Scientist: The target is a rhodanese domain-containing protein from the bed bug, Cimex lectularius, possibly just one domain of it, and the binder is a nanobody.

Target sequence: MSFVKTVKTIVLLSFPKKISNLAVPRVAMKSSVIKPSVYSSVFLPTRSMAEGQKTKTVAIEELLALAEKMSDPSVNALIIDVREPNEISETGIIPGGVNIPLGTVKAAMELPPDEFLSKYGKKKPDLDTKIIVSCRSGKRSTDAYQCLEKLGYTNLLNYDGGWLGYDKYKKEKCS

Starting nanobody: DVQLQASGGGSVQAGGSLRLSCVASQNIDSFDNIGWYRQVPGSQRERVALIVSGKINYAGSVEGRFTISRDNAKNSIYLQMNNLKPEDSAVYYCRALLGRTYWGQGTQVTVSS

Here is the predicted structure of the unmutated complex.
């Protein structure tokens, strides 16, 4: 599976105006058409529905640095892998992560703290705990991110490379 | 979903031995925290023996008498219990942790004086 981080975040966007997206042809008979609006969101991003689906992402290097610290119980962070349990059994999980399948995220966050700890082996996060979500390739983690936002979590990151990206990175660093 | 099936419990006289087995429904090679807990009625489950990232950890009350092992080819975890004492009587549960906790059904061990 390709490691294309598609940020479904934008390519958005504009009409034939380049300026909004498509360049609207400008009449060039007057010099006043020359505006240095060369730069505008119009030619970098494309607009799309992805704007409503943007998540704050995290690079694999930051994810790995956090994972190294996860054995320390004073670290106020959680890595959530939202794949199904059979996927985890086949591949393993990013070290320090917990497995909360996407369809159960809301129910898991509604557990009392002692039940969360018993079920997942990690302290239930507070609303401001740093939470990184991950899945296989990034699609399910985007949905999990949005679910957690609706539940009131304020310090969320999406690792949209997923297990595939982690595994590829690990193999390329295999020395 | 991972399912764990424990077996091998039974009744034995003090000083005797039993061997518990736990078979997983899926490959357990990736599991880095697996082992055995036990529970006496009215108490919380307590750790008996775990393999955590390849390192074996025993409760002090069973060290030297119990031996945990795993056989990944058979998706199995074992607990050899020697020199059993009446206080070892409990329901024994296998447990696996990989991102979340999986429990087996218990198997009863009863040790008579």

Where is the site?

Colleague: It spans the target's helical I88 to T91, the loop from G92 to G97, the strand residue N99, and S118 to G121. Numbering is sequential along each chain, with no antibody scheme. Every structure and binding outcome here is computed, not measured.

Scientist: The first candidate is S30P, in the binder's CDR1, where serine grazes target G92. How would binding shift?

Colleague: It would likely weaken, and no reliable pose emerges. Proline restricts the backbone and removes its amide hydrogen, which may not suit this loop. The starting nanobody remains the working design.

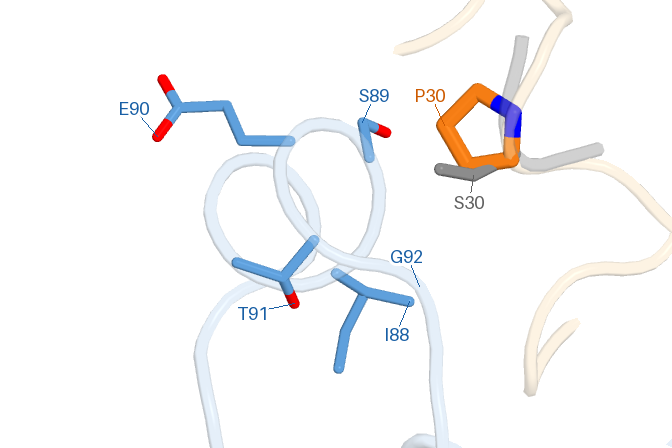
Binder edit S30P near target I88 to G92, with the old side chain gray, the new one orange and target residues blue. The close-ups each come from a single predicted structure, whose polar contacts are dashed; the text goes by what most predictions agree on, which may be fewer bonds.

Scientist: Binder D32, also in CDR1, has no consistent contact. Up, down or flat for D32W?

Colleague: Up, in the prediction. Tryptophan lies against target P95, G96 and K122, the pose adjusts, and binder T101 gains a hydrogen bond to the target's G121 backbone. Proline and glycine plausibly offer a shallow surface that suits a broad ring. D32W joins the working design.

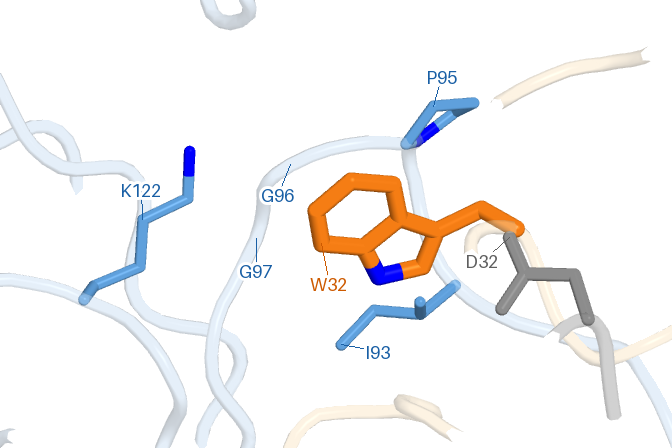
Binder edit D32W beside target P95, G96 and K122.

Scientist: Binder S30 grazes target G92, and S53 in CDR2 grazes target P95. Can I order S30N with S53E without worrying about losing binding?

Colleague: No, predicted binding drops, with no dependable pose. Such light contacts don't explain it, and neither edit can be blamed individually. The working design stays.

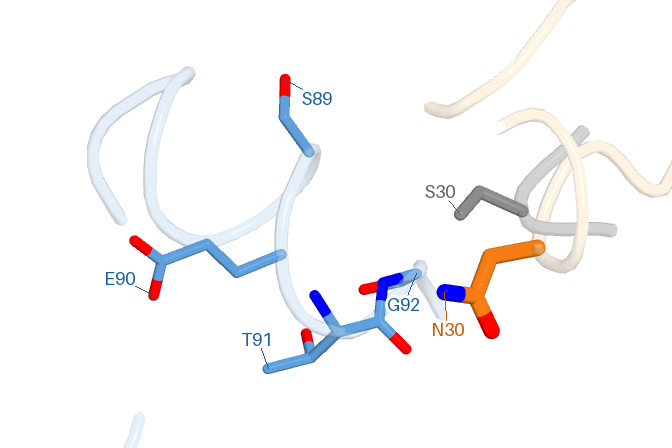
Binder edit S30N, overlaid on the earlier pose, near target S89 to G92.

Scientist: Now W32D, S53G, G54D and T101I. Binder W32 covers target P95, G96 and K122, S53 brushes P95, and G54 has no regular partner. T101 hydrogen-bonds to the target backbone at S118, K119 and G121. I say these edits impair recognition. True?

Colleague: Not true; predicted recognition stays about steady. In a shifted pose, binder D32 only brushes target I93, positions 53 and 54 make no lasting contact, and L97 leaves target G121. Binder I101 keeps the backbone bond to target K119 and rests against K119, Y120 and G121. That packing may offset the lost ring. Nothing carries forward.

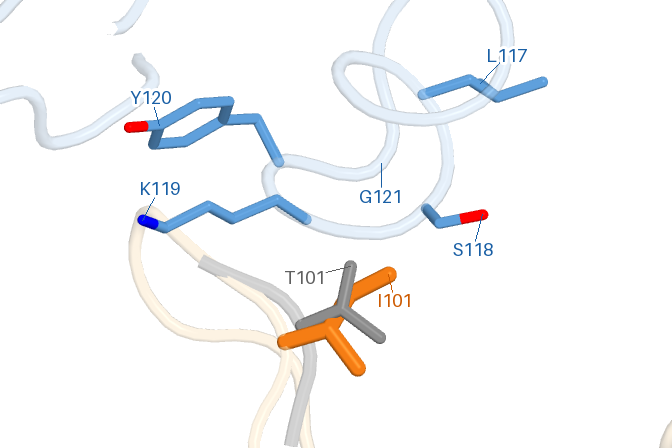
Binder edit T101I beside target L117 to G121.

Scientist: What would S30N alone do, replacing that serine at the edge of target G92?

Colleague: Binding would probably not shift. The pose moves and asparagine sits more fully against G92, apparently to little benefit, so we leave it out. This suggests the earlier pair's drop involved S53E, alone or in combination.

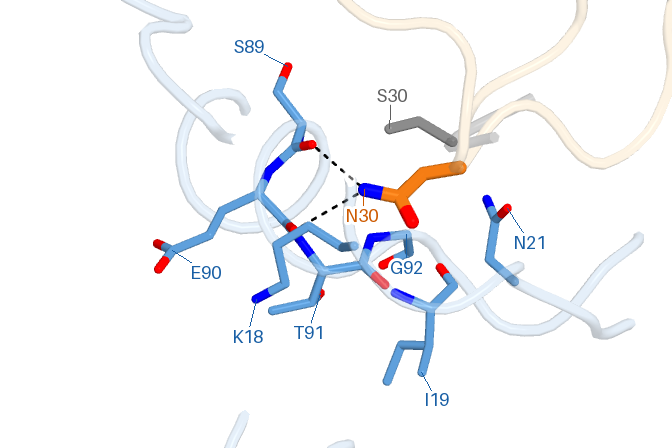
Binder edit S30N near target S89 to G92, with the old binder overlaid on the new pose.

Scientist: Take S30P, W32G, G99N and R100H. Binder S30 grazes target G92, W32 covers P95, G96 and K122, G99 bonds backbone to backbone with target N99, and R100 leans on Y120. Up, down or flat?

Colleague: Far down, by prediction, with no credible pose. The edits remove the tryptophan, repeat the unfavorable proline and alter two CDR3 contact positions, so several causes are possible. We keep none.

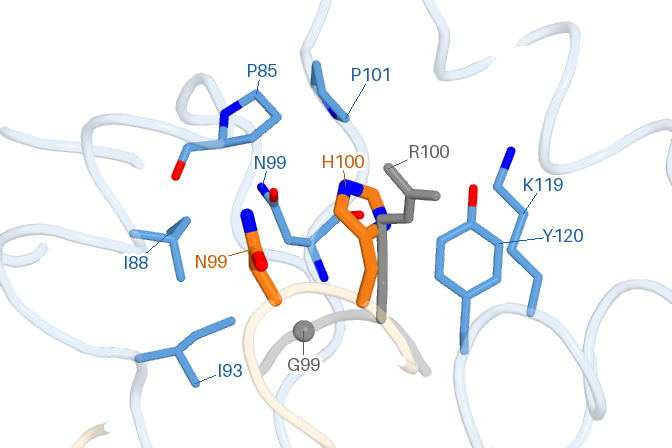
Binder edits G99N and R100H, overlaid on the earlier pose, near target N99, K119 and Y120.

Scientist: Next are S30N, L98P, R100Q and T101V. Binder S30 skims target G92, L98 presses on I88, G92 and I93, R100 touches Y120, and T101 bonds to the backbone of S118, K119 and G121. Can I order this without losing binding?

Colleague: Yes, predicted binding improves, and all four enter the working design. The pose shifts. Binder N30 hydrogen-bonds to the target's E90 backbone and contacts T91 and G92, while P98 only brushes I88 and I93. Q100 keeps Y120 and adds a hydrogen bond to the target's N99 backbone. V101 retains the K119 backbone bond and nestles against K119 and Y120. Binder W32 loses target K122, and L97 loses G121.

The new hydrogen bonds may help, as may removing a positive charge near target K119, but no single edit can take the credit.

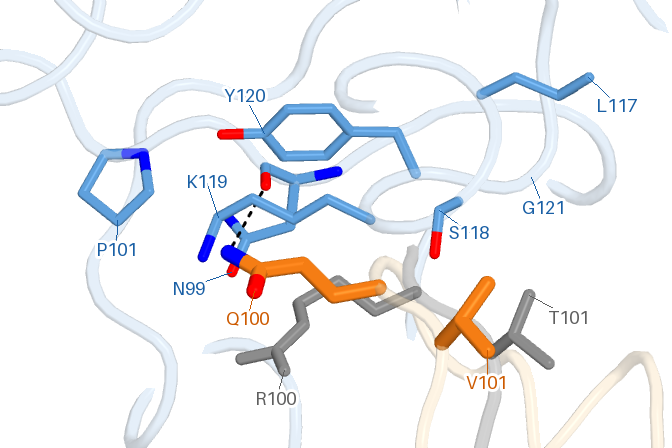
Binder edits T101V and R100Q beside target N99, K119 and Y120.

Scientist: Consider N30L, L50N, Y58F and G99D. Binder N30 bonds to target E90 and touches T91 and G92, G99 pairs with target N99, and L50 and Y58 have no stable contacts. These would impair recognition. True?

Colleague: True, severely so in the prediction, and no convincing pose remains. Leucine's side chain cannot hydrogen-bond, and aspartate may crowd the backbone pairing, though the CDR2 edits could also matter. The working design stands.

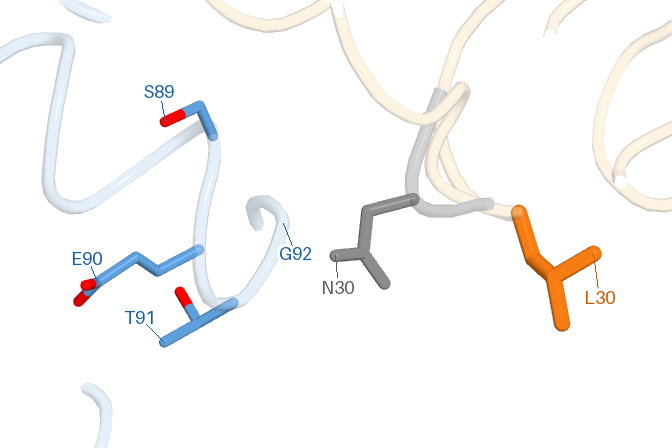
Binder edit N30L, overlaid on the earlier pose, near target S89 to G92.

Scientist: How would binding shift with N30E and A59N? Binder N30 has that bond to target E90, and A59 has no consistent contact.

Colleague: It would likely weaken, so we drop both. In a shifted pose, binder E30 still touches target T91 and G92 but loses the hydrogen bond, and N59 finds no partner. Glutamate cannot donate to a backbone carbonyl and may be repelled by target E90, although A59N could contribute.

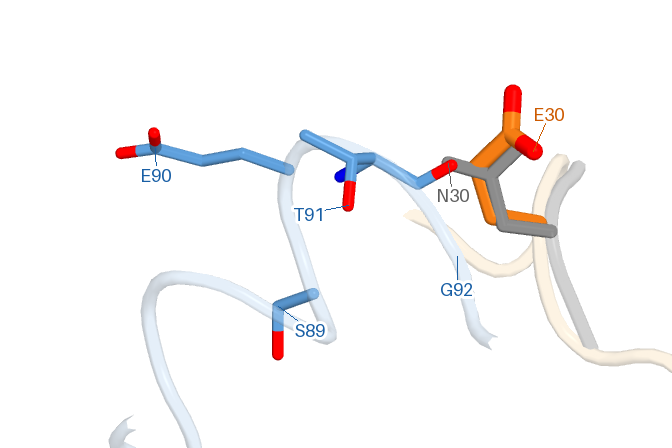
Binder edit N30E beside target S89 to G92.

Scientist: Now G99N alone, at the binder glycine whose backbone bonds to target N99. Up, down or flat?

Colleague: Sharply down, as modelled, with no trustworthy pose. Glycine probably allows a close approach or a backbone shape that larger residues cannot match. That could also account for both earlier candidates that replaced it. Glycine stays.

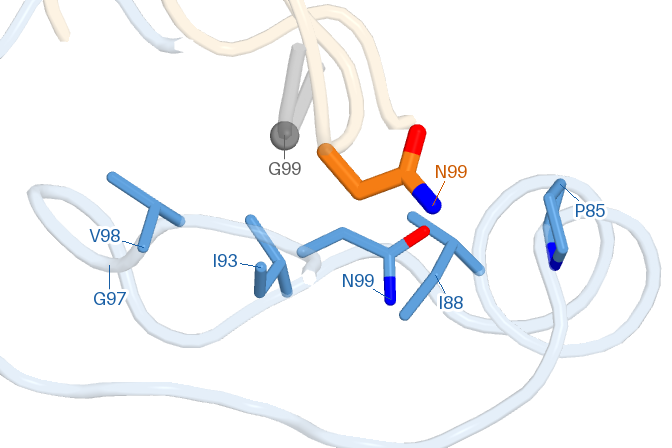
Binder edit G99N, overlaid on the earlier pose, near target I88, I93 and N99.

Scientist: Binder W32 lies on target P95 and G96, and Q100 bonds to target N99 and touches Y120. Is W32D with Q100S safe to order?

Colleague: No, binding likely drops steeply, and the pose is unresolved. Aspartate lacks the ring's surface, and serine may be too short to reach both of glutamine's partners. Their shares can't be separated here, and we take neither.

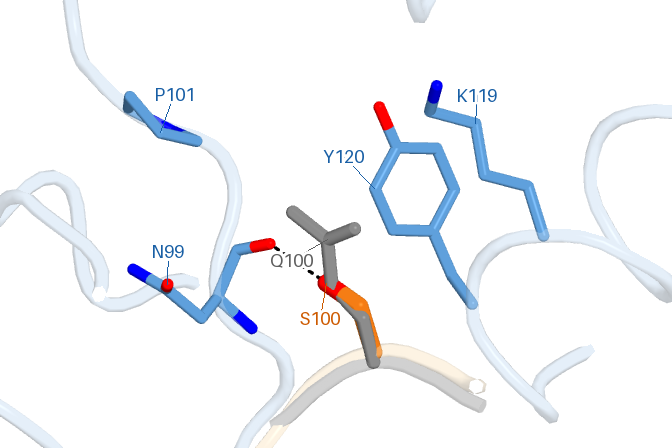
Binder edit Q100S near target N99, K119 and Y120.

Scientist: Binder V101 bonds to the backbone of target K119 and sits against K119 and Y120. I claim V101K impairs recognition. True?

Colleague: True, predicted recognition suffers greatly. The nanobody takes a different pose, where lysine has no lasting contact. A long, positive side chain probably sits poorly beside target K119, where threonine, isoleucine and valine have all fitted. We keep valine.

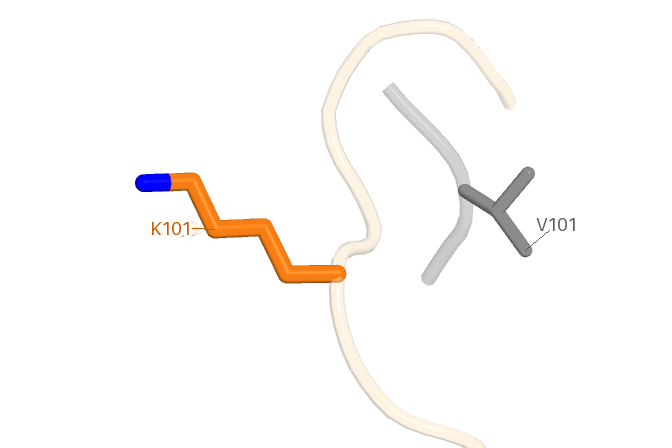
Binder edit V101K, with the old binder overlaid on the new pose and no target residue close enough to draw.

Scientist: Binder P98 makes only glancing contact with target I88 and I93. What would P98K do to binding?

Colleague: It would likely weaken greatly, with no reliable pose, so proline stays. Lysine would bring a charge up against two isoleucines, whereas proline and the earlier leucine are both nonpolar. Losing proline's stiffness might also matter.

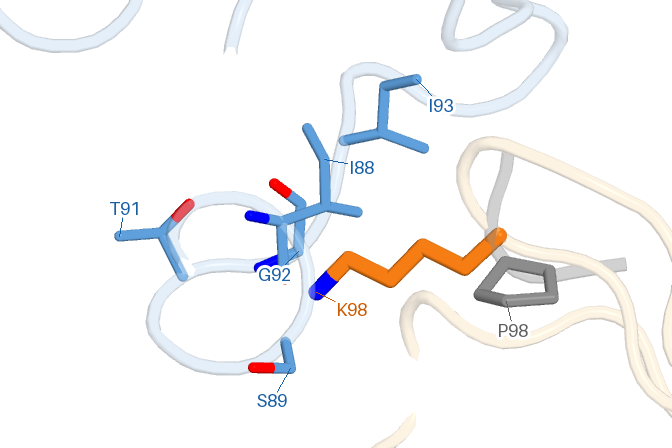
Binder edit P98K, overlaid on the earlier pose, near target I88 and I93.

Scientist: Binder F31 has no regular contact, and S53 skims target P95. Up, down or flat for F31I with S53E?

Colleague: Up, by prediction, and both join the working design. The pose shifts and binder E53 settles against target P95, while I31 makes no steady contact. Glutamate's longer chain may supply packing, and isoleucine may reshape CDR1. Since S53E appeared in a weaker candidate earlier, any benefit seems to depend on context.

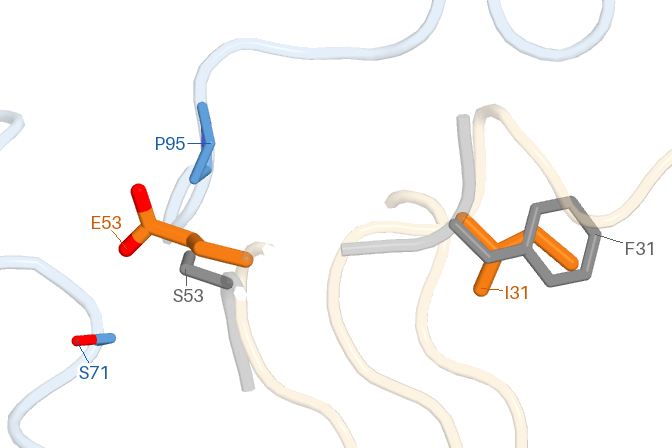
Binder edits S53E and F31I, with target S71 and P95.

Scientist: Can I order W32D by itself without losing binding? The binder's tryptophan still covers target P95 and G96.

Colleague: No, predicted binding falls a long way. Aspartate holds no contact, the pose moves, and binder E53 also comes off target P95. The ring appears to anchor this side, so it stays, even though an earlier candidate with a different CDR3 tolerated its loss.

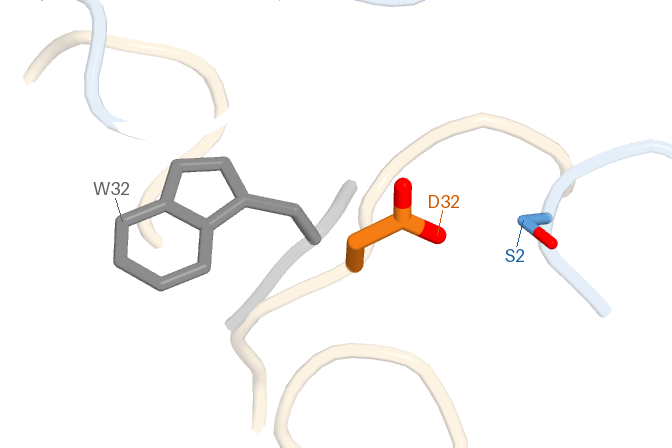
Binder edit W32D, with the old binder overlaid on the new pose and target S2 drawn.

Scientist: Take N30S, E53R, G99K and Q100S. Binder N30 now bonds to the backbone of target S89 and E90, E53 rests on P95, and G99 and Q100 both bond to target N99. These would impair recognition. True?

Colleague: True, and the predicted loss is large, with no credible pose. Replacing the glycine may be enough, judging from G99N, but the other edits also disturb contacts. None is kept.

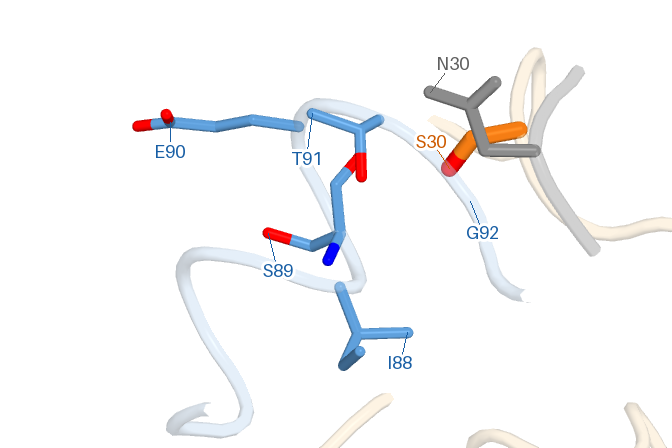
Binder edit N30S, overlaid on the earlier pose, near target I88 to G92.

Scientist: How would binding shift with P98W, where the binder's proline brushes target I88 and I93?

Colleague: It would likely weaken a great deal, again without a dependable pose. Being nonpolar seems insufficient: leucine fitted in earlier designs, but tryptophan may be too bulky. Proline remains.

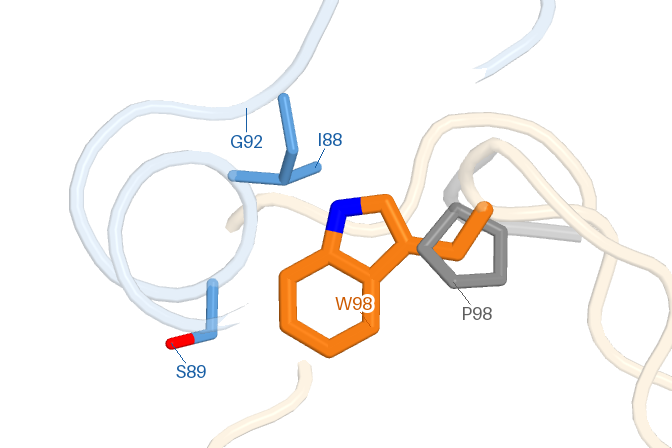
Binder edit P98W, overlaid on the earlier pose, near target I88, S89 and G92.

Scientist: Now N30S, W32D, Q100S and V101I. Binder N30 bonds to target S89 and E90, W32 covers P95 and G96, Q100 contacts N99 and Y120, and V101 contacts K119 and Y120. Up, down or flat?

Colleague: Far down, in the prediction, with no convincing pose, so we keep none. W32D alone is already costly in this design, so the result says little about the other edits.

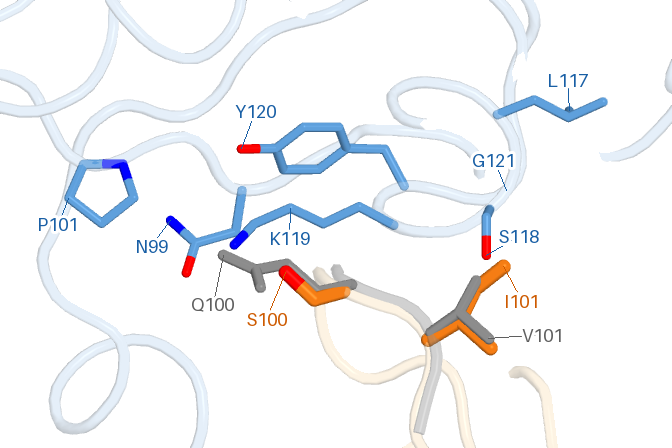
Binder edits V101I and Q100S, overlaid on the earlier pose, near target N99, K119 and Y120.

Scientist: Which design is best overall?

Colleague: The working design, carrying S30N, F31I, D32W, S53E, L98P, R100Q and T101V. Its predicted binding is far better than at the start, though confidence in the modelled interface is only moderate.

Final sequence: DVQLQASGGGSVQAGGSLRLSCVASQNIDNIWNIGWYRQVPGSQRERVALIVEGKINYAGSVEGRFTISRDNAKNSIYLQMNNLKPEDSAVYYCRALPGQVYWGQGTQVTVSS

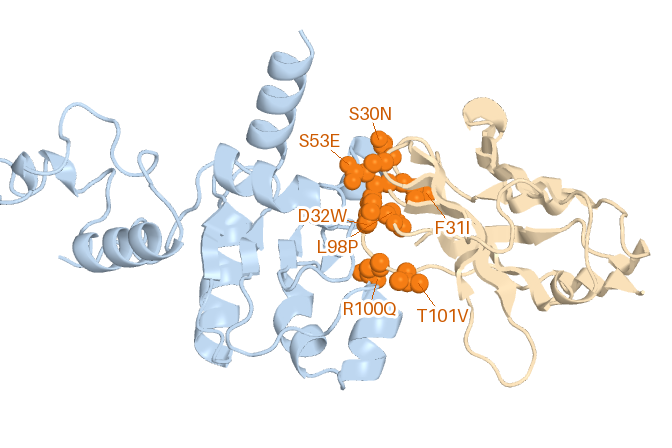
The final complex, with the target pale blue, the binder pale orange and the side chains that differ from the start as orange spheres.

Scientist: So what does this target want from a binder?

Colleague: The predictions favor backbone hydrogen bonds supported by close packing. Single edits give the clearest guidance: tryptophan at binder position 32 over target P95 and G96, glycine at 99 against target N99, a modest nonpolar residue at 98 beside I88 and I93, and a compact, uncharged one at 101 against K119 and Y120.

With support only from combined edits, they also favor asparagine at binder position 30 for the target's S89 and E90 backbone, glutamine at 100 for N99 and Y120, and glutamate at 53 against P95, together with isoleucine at 31. They argue against proline at 30, losing the ring at 32, replacing the glycine at 99, tryptophan at 98, and lysine at either 98 or 101.